# Mutating a minibinder against Hfq

The surface this binder covers on the RNA-binding protein Hfq, from the Terrabacteria group, runs from the N-terminal helix across neighboring strands to the C-terminal tail. The binder is a helical miniprotein of 87 residues.

Target sequence: MKQGNMQDVFLNTLRKNNIFVTVFLMNGFQLKGLIKSYDNYTVLLETEGKQQLIYKHAISTYVPTKTITMDLEE

Starting binder: MKKQVLSLMKKFFVKQQKIVAGDTDKQASKKADAVIKELKKANARNVATVLYSTLDNVLTNPDEPEKLKKFARKILRQLNAVVRANS

Backbone model:
């Protein structure tokens, strides 16, 4: 039951490496910042020193500002 | 590979906005163009990673509409074919 862990690996890579991301929301707004933490339902995004808790279902996609390498071997 | 993956990303994003947000084709395409503009700054490997993560989010969320999940599975098959052809 490890299907669906690619998003978690992706988010953890962004978090661990302090990679700035652009978060595209379903309503068309964009947020830029660092992913500080996440769980199954939420993502904590830090933008200019302010933290925002965002529900994952409000997020369309995460676009990193730098090249990432995901280790998908388990 | 980058051009093909960007095309797949746009197709998926447009479909998502139409199903989830009720957007017209025009509204969805305009929002999609913003996403593609940001992705064009990334290399091909990074663009594919973003699309894989996006599709995984939809397929693993029980609250997502089945119509969108079916489309996500279609895009994933196409993405896998593109990546395989370029590896």
């Amino acid at each position: 039951m490890k299907q669906g862990n690619m998003q978690d690996v992706f988010l953890n890579t962004l978090r661990k490496n302090n990679i700035f991301v652009t978060v595209f929301l379903m309503n068309g707004f964009q947020l830029k910042g660092l992913i500080k933490s996440y769980d199954n339902y939420t993502v904590l995004l830090e933008t200019e020193g302010k933290q925002q808790l965002i529900y994952k279902h409000a997020i369309s996609t995460y676009v990193p500002t730098k090249t990432i390498t995901m280790d998908l071997e388990e | 590979m980058k051009k093909q993956v960007l095309s797949l990303m746009k197709k998926f994003f447009v479909k998502q906005q139409k199903i989830v947000a009720g957007d017209t084709d025009k509204q969805a395409s305009k929002k999609a163009d913003a996403v593609i503009k940001e992705l064009k700054k990334a290399n091909a490997r990074n663009v594919a990673t973003v699309l894989y993560s996006t599709l995984d989010n939809v397929l693993t969320n029980p609250d997502e509409p089945e119509k969108l999940k079916k489309f996500a599975r279609k895009i994933l098959r196409q993405l896998n074919a593109v990546v395989r052809a370029n590896s």

All structures and binding effects here are computed, not measured. Each step mutates the working design, the best binder so far, which changes only when a variant is carried forward.

## p.Glu38Met/p.Leu39Val

Q: In binder helix 2, Glu38 rests on target Phe24 and Val63, and Leu39 on Val63. Is p.Glu38Met/p.Leu39Val a predicted upgrade or downgrade?

A: A downgrade. The variant cannot be placed reliably on Hfq, so contacts offer no explanation and neither mutation can be singled out.

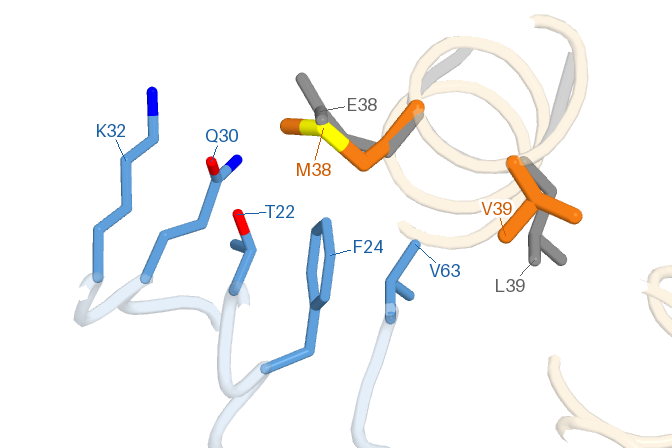
Binder p.Glu38Met/p.Leu39Val near target Phe24 and Val63, with old side chains gray, new ones orange and target residues blue. Here and below, any dashes link polar atoms that lie close in one sampled model; some don't hold up in repeat predictions, and the text doesn't count them.

## p.Leu39Glu

Q: Binder Leu39, which lies against target Val63, now changes alone. Is predicted binding diminished by p.Leu39Glu?

A: Yes, diminished. No dependable pose emerges, but a carboxylate is probably a poor partner for the valine's hydrocarbon side chain.

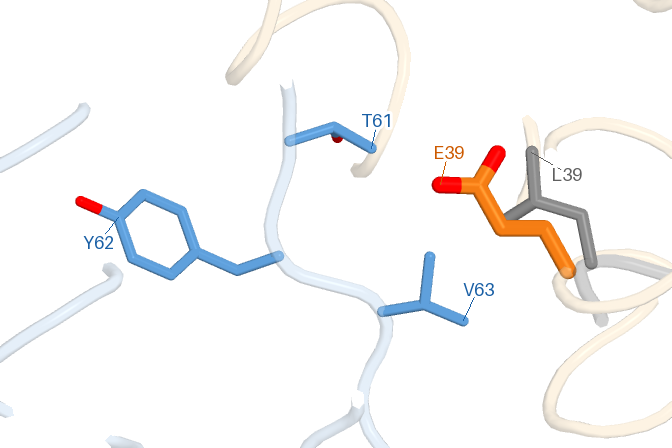
Binder p.Leu39Glu laid onto the earlier design's pose, beside target Thr61, Tyr62 and Val63.

## p.Ser53Val

Q: Ser53, in binder helix 3, touches target Phe10. Is p.Ser53Val predicted to improve on the working design?

A: Yes, an improvement, and it is carried forward. Valine meets target Met6, Gln7 and Met70 as well as Phe10. Its compact, nonpolar branch likely fills this largely hydrophobic patch better than serine's hydroxyl.

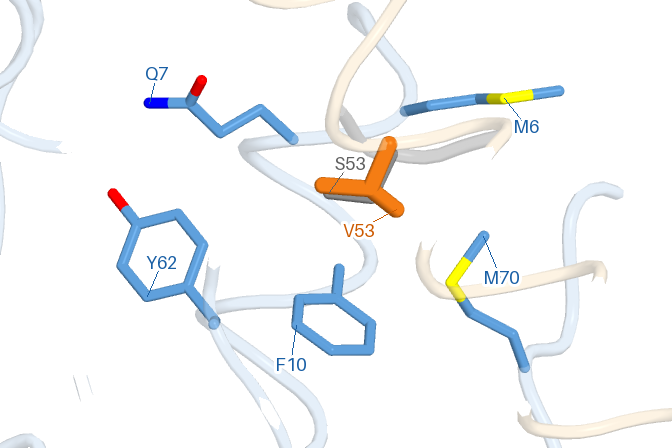
Binder p.Ser53Val among target Met6, Gln7, Phe10, Tyr62 and Met70.

## p.Asn43Leu

Q: Asn43, in a binder loop, only grazes target Thr67. Does p.Asn43Leu weaken or strengthen modelled binding?

A: It weakens it. The binder's placement becomes uncertain, leaving no contacts to interpret. This loop position may simply prefer a polar residue.

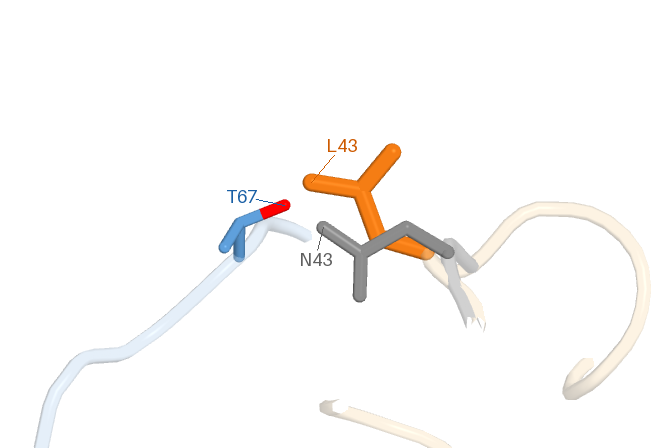
Binder p.Asn43Leu beside target Thr67.

## p.Gln16Asn/p.Thr60Ile

Q: Gln16, in binder helix 1, touches target Met26 and hydrogen-bonds to Ser60, while binder Thr60 brushes target Asn5. Is p.Gln16Asn/p.Thr60Ile predicted to be beneficial, detrimental or neutral?

A: Neutral. The shorter asparagine still reaches target Met26 but loses the hydrogen bond, and isoleucine meets target Gly4. The loss and gain may offset each other.

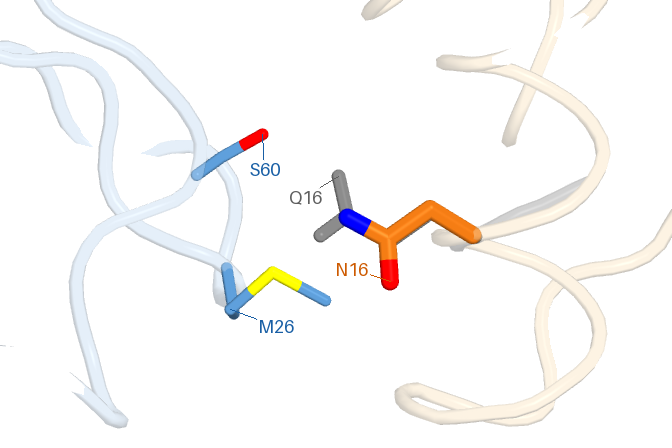
Binder p.Gln16Asn with target Met26 and Ser60.

## p.Phe13Leu/p.Ala42Leu

Q: Phe13, in binder helix 1, leans on target Ser60, while binder loop residue Ala42 has no lasting contact. Is p.Phe13Leu/p.Ala42Leu a computed upgrade or downgrade?

A: A large upgrade, and both mutations are kept. Binder Leu13 only skims target Ser60 and Thr61, but Leu42 settles against target Pro64 and Lys66, and binder Asn46 gains packing against target Ile68. Better coverage of the start of Hfq's tail is a plausible cause, though neither mutation is tested alone.

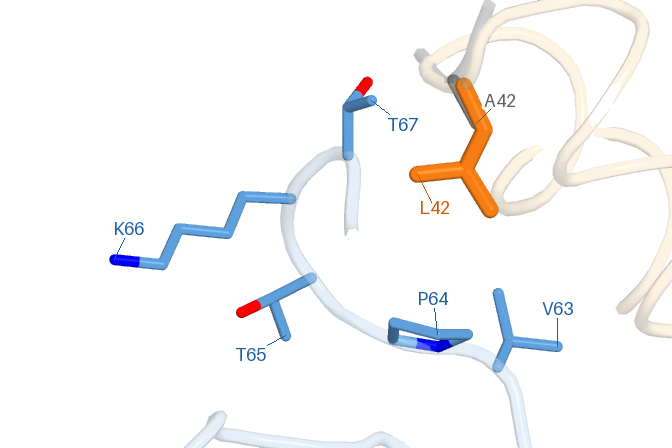
Binder p.Ala42Leu along target Val63 through Thr67.

## p.Asn46Leu/p.Val50Glu

Q: In binder helix 3, Asn46 touches target Thr67 and Ile68 and hydrogen-bonds to the latter's backbone, while Val50 touches target Phe10. Is predicted binding diminished by p.Asn46Leu/p.Val50Glu?

A: Yes, greatly. Both new residues keep those neighbors, but the backbone bond disappears, as does the bond from binder Gln16 to target Ser60. These losses, or a charge beside the aromatic ring, could be responsible.

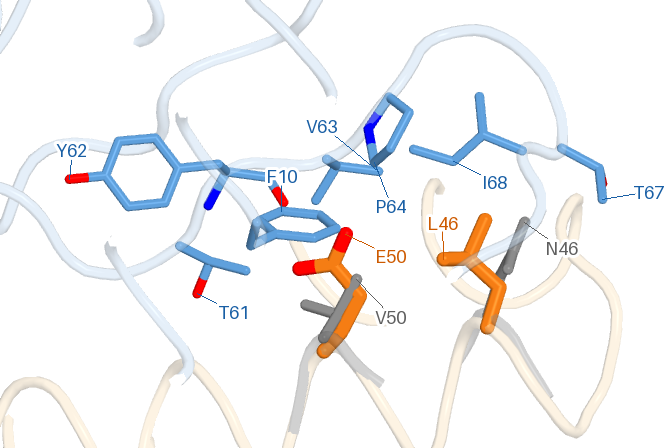
Binder p.Asn46Leu/p.Val50Glu near target Phe10, Pro64, Thr67 and Ile68.

## p.Lys31Ala

Q: Lys31, in binder helix 2, lies against target Gly28 and hydrogen-bonds to the target Met26 backbone. Is p.Lys31Ala expected to improve on the working design?

A: No, it is a major setback, with no trustworthy pose. Alanine has neither lysine's reach nor its side-chain amine, so an anchor on this target loop is probably lost.

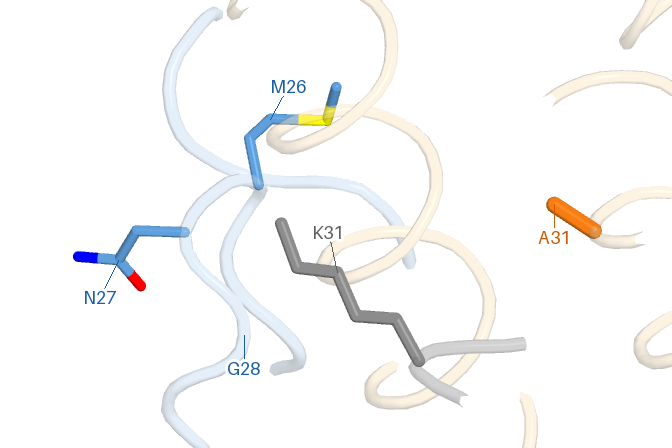
Binder p.Lys31Ala laid onto the earlier design's pose, by target Met26, Asn27 and Gly28.

## p.Asn46Thr/p.Glu64Phe

Q: Binder Asn46 contacts target Thr67 and Ile68, while binder loop residue Glu64 has no regular partner. Does p.Asn46Thr/p.Glu64Phe weaken or strengthen predicted binding?

A: It strengthens it greatly, and both mutations are carried forward. Threonine preserves the contact with target Thr67 and the bond to the Ile68 backbone. Phenylalanine covers target Met26 and His57, plausibly burying more nonpolar surface. Binder Gln16 and Gln17 gain hydrogen bonds to target Ser60, although binder Glu38 leaves target Phe24 and Val63.

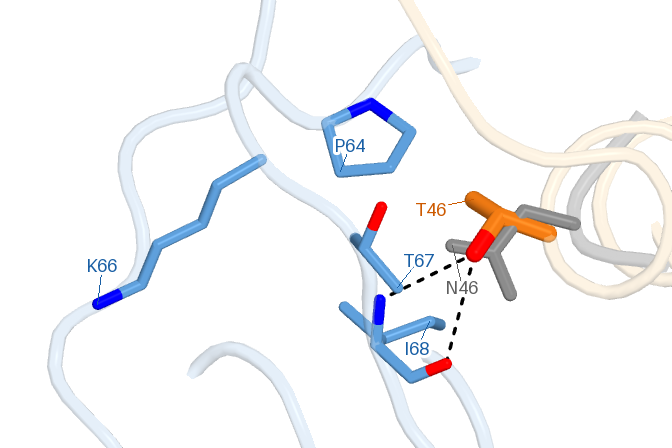
Binder p.Asn46Thr near target Pro64, Lys66, Thr67 and Ile68.

## p.Ala48Leu/p.Phe64Asp

Q: Ala48, in binder helix 3, just reaches target Leu72, and binder Phe64 covers target Met26 and His57. Which prediction fits p.Ala48Leu/p.Phe64Asp: beneficial, detrimental or neutral?

A: Detrimental. Neither new residue holds a target contact, and the newly gained bonds to target Ser60 vanish. Losing the aromatic ring is the likelier cause, since the alanine made so little contact.

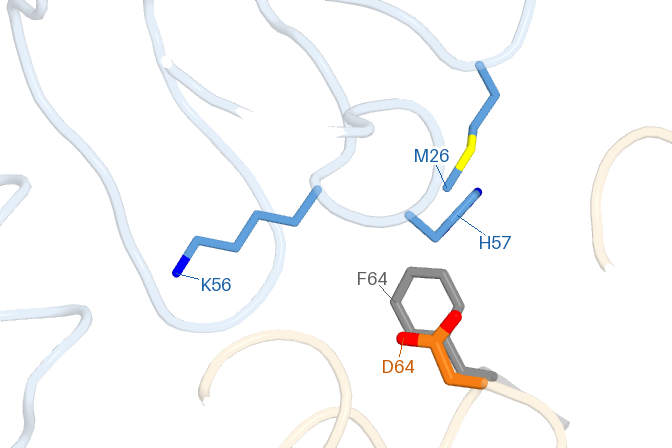
Binder p.Phe64Asp with target Met26, Lys56 and His57.

## p.Gln17Trp/p.Thr49Val

Q: Gln17, in binder helix 1, hydrogen-bonds to target Ser60, and Thr49, in binder helix 3, touches target Phe10 and Met70. Is p.Gln17Trp/p.Thr49Val a predicted upgrade or downgrade?

A: Neither; a sideways move. Tryptophan lies against target Met26 and Ser60 and bonds to the Met26 backbone, while valine adds target Leu72. Binder Gln16 and Lys31 lose their bonds to the target backbone, perhaps cancelling those gains.

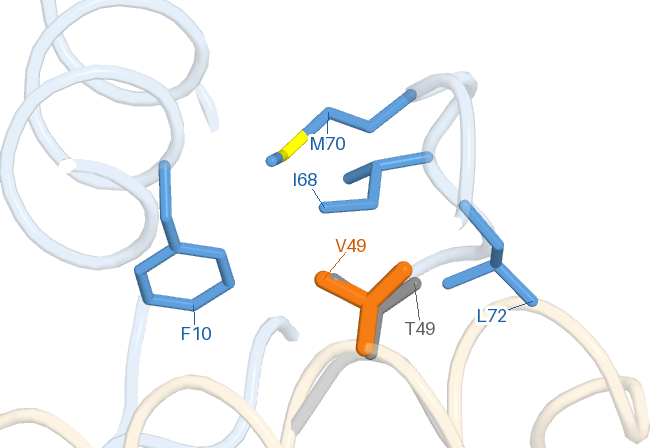
Binder p.Thr49Val among target Phe10, Ile68, Met70 and Leu72.

## p.Thr49Gln/p.Val53Phe

Q: Binder Thr49 meets target Phe10 and Met70, and binder Val53 nestles among target Met6, Gln7, Phe10 and Tyr62. Is modelled binding diminished by p.Thr49Gln/p.Val53Phe?

A: Yes, sharply. Glutamine retains only target Met70, and phenylalanine trades target Met6 for Leu11. Binder Asn57 loses its bonds to the backbone of target Lys56 and Ile59, suggesting that the bulky ring may unseat helix 3.

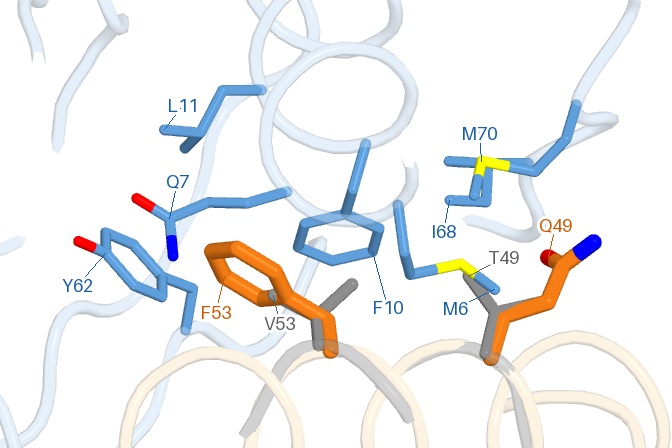
Binder p.Thr49Gln/p.Val53Phe near target Met6, Phe10, Leu11, Tyr62 and Met70.

## p.Asn43Asp/p.Arg84Lys

Q: Binder Asn43 now rests on target Thr67, while Arg84, in binder helix 4, makes no consistent contact. Is p.Asn43Asp/p.Arg84Lys predicted to improve on the working design?

A: No, they are roughly equal. Aspartate keeps the contact and lysine gains none. Both resemble the residues they replace, which probably explains the tolerance.

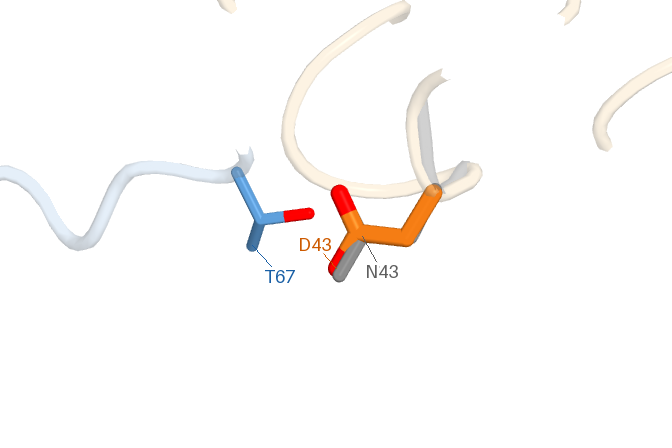
Binder p.Asn43Asp beside target Thr67.

## p.Gln16Phe

Q: Binder Gln16 touches target Met26 and hydrogen-bonds to both the side chain and backbone of target Ser60. Does p.Gln16Phe weaken or strengthen computed binding?

A: It weakens it. The ring still touches Ser60 but cannot make the amide's bonds. Binder Gln17 and Thr54 also lose bonds to target Ser60 and Thr61, respectively, so a disrupted polar network is the likely cost.

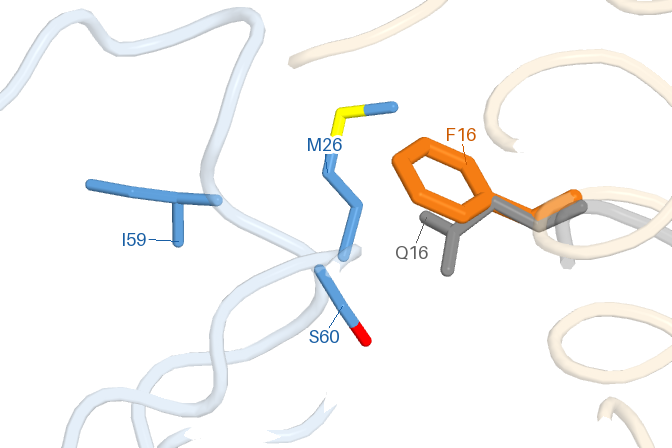
Binder p.Gln16Phe with target Met26, Ile59 and Ser60.

## p.Val35Tyr/p.Asn43Leu

Q: Val35, in binder helix 2, sits on target Phe24 and Thr61, and binder Asn43 on target Thr67. Is p.Val35Tyr/p.Asn43Leu expected to be beneficial, detrimental or neutral?

A: Strongly detrimental. Tyrosine adds target Ser60, and leucine's backbone bonds to target Thr67, yet binder Gln16 loses its bond to the Ser60 backbone and binder Thr54 its packing against target Thr61. Tyrosine may crowd this strand, though p.Asn43Leu, unfavorable alone earlier, may share the blame.

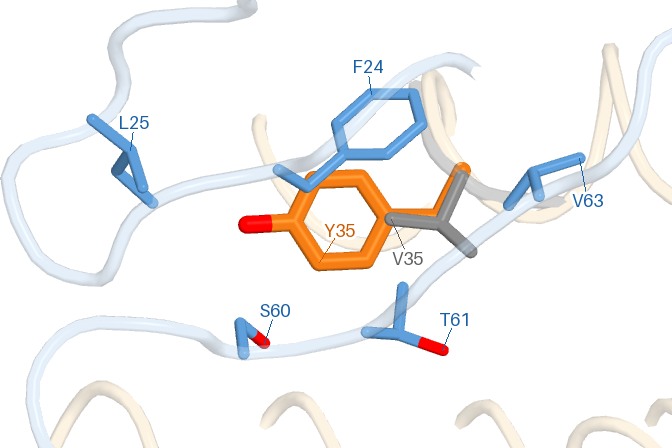
Binder p.Val35Tyr near target Phe24, Ser60, Thr61 and Val63.

## p.Asp56Asn/p.Leu59Lys

Q: In binder helix 3, Asp56 hydrogen-bonds to the backbone of target Gly4, Met6 and Gln7, while Leu59 grazes target Gln3. Is predicted binding diminished by p.Asp56Asn/p.Leu59Lys?

A: Yes, diminished. Asparagine keeps only the Gln7 bond, lysine finds no stable partner, and binder Asn57 loses its bond to target Ile59. Aspartate probably caps the start of Hfq's helix, where free backbone NH groups suit a carboxylate better than a neutral amide.

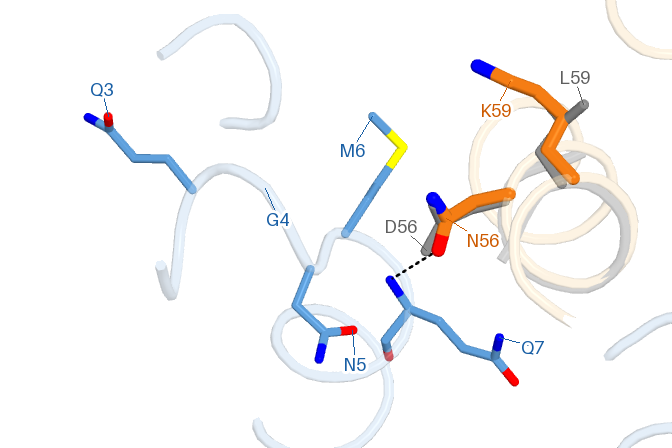
Binder p.Asp56Asn/p.Leu59Lys along target Gln3 through Gln7.

## p.Leu55Glu/p.Leu76Ile

Q: Binder Leu55, in helix 3, and Leu76, in helix 4, both brush target Gln3. Is modelled binding diminished by p.Leu55Glu/p.Leu76Ile?

A: No, it is about the same. Neither replacement stays in touch with Hfq, suggesting that these glancing contacts matter little.

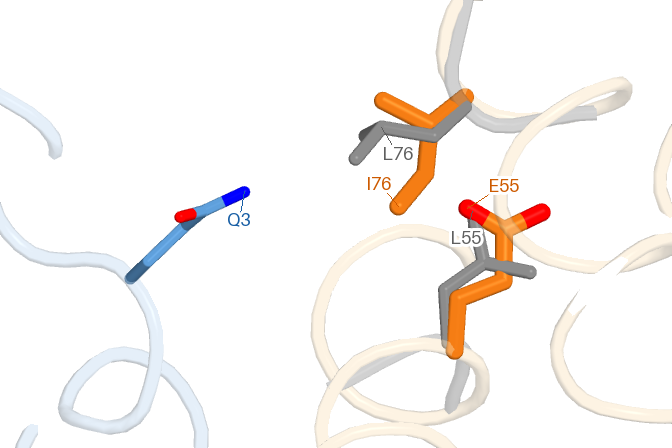
Binder p.Leu55Glu/p.Leu76Ile with target Gln3.

## p.Thr46Asn

Q: Binder Thr46 touches target Thr67 and hydrogen-bonds to the target Ile68 backbone. Is the reversion p.Thr46Asn predicted to improve on the working design?

A: No, it is roughly equal, so threonine stays. Asparagine makes the same contacts, which points to p.Glu64Phe as the main source of the earlier paired gain.

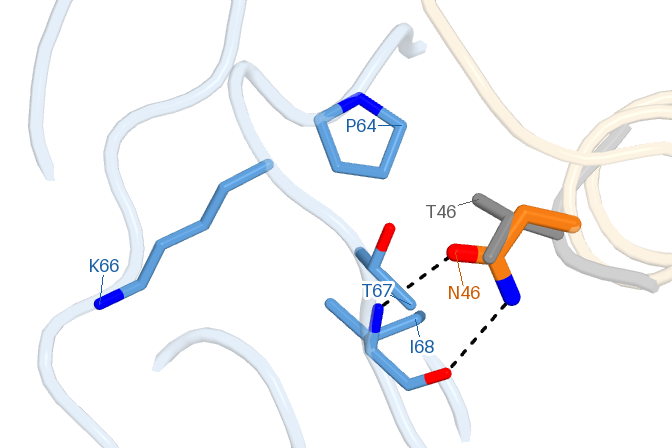
Binder p.Thr46Asn near target Pro64, Lys66, Thr67 and Ile68.

## What Hfq wants from a binder

The best design overall carries p.Phe13Leu/p.Ala42Leu/p.Asn46Thr/p.Ser53Val/p.Glu64Phe. It has a confidently modelled interface and is predicted to bind far better than the start.

Final binder: MKKQVLSLMKKFLVKQQKIVAGDTDKQASKKADAVIKELKKLNARTVATVLYVTLDNVLTNPDFPEKLKKFARKILRQLNAVVRANS

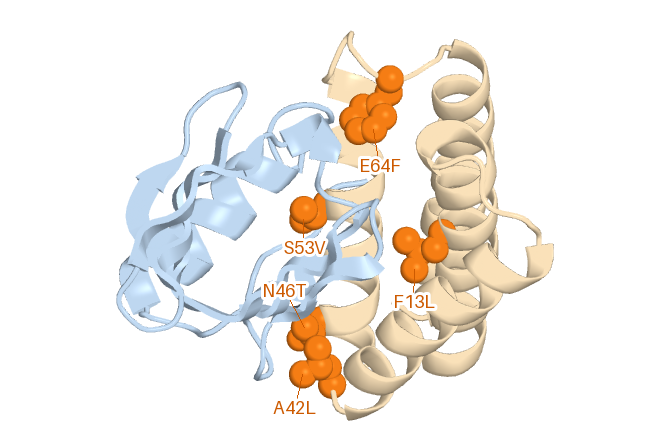
The whole final complex, with the target pale blue, the binder pale orange and side chains that differ from the start as orange spheres.

The predictions favor nonpolar side chains sized to their sites: compact Val53 against target Met6 and Phe10, aromatic Phe64 over target Met26 and His57, and Leu39 on target Val63. Paired mutations suggest, less firmly, binder Leu42 by target Pro64 and binder Val35 by target Phe24.

They also favor polar anchors: binder Lys31 for the target Met26 backbone, Asp56 for the start of the target's first helix, an amide at binder position 16 near target Ser60, and threonine or asparagine at binder position 46 for the target Ile68 backbone.

On the binder, the predictions argue against making those anchors nonpolar, placing leucine at 43 or placing an acid at 39. With the caution that paired mutations require, they also disfavor acids at 50 and 64 and bulky rings at 35 and 53.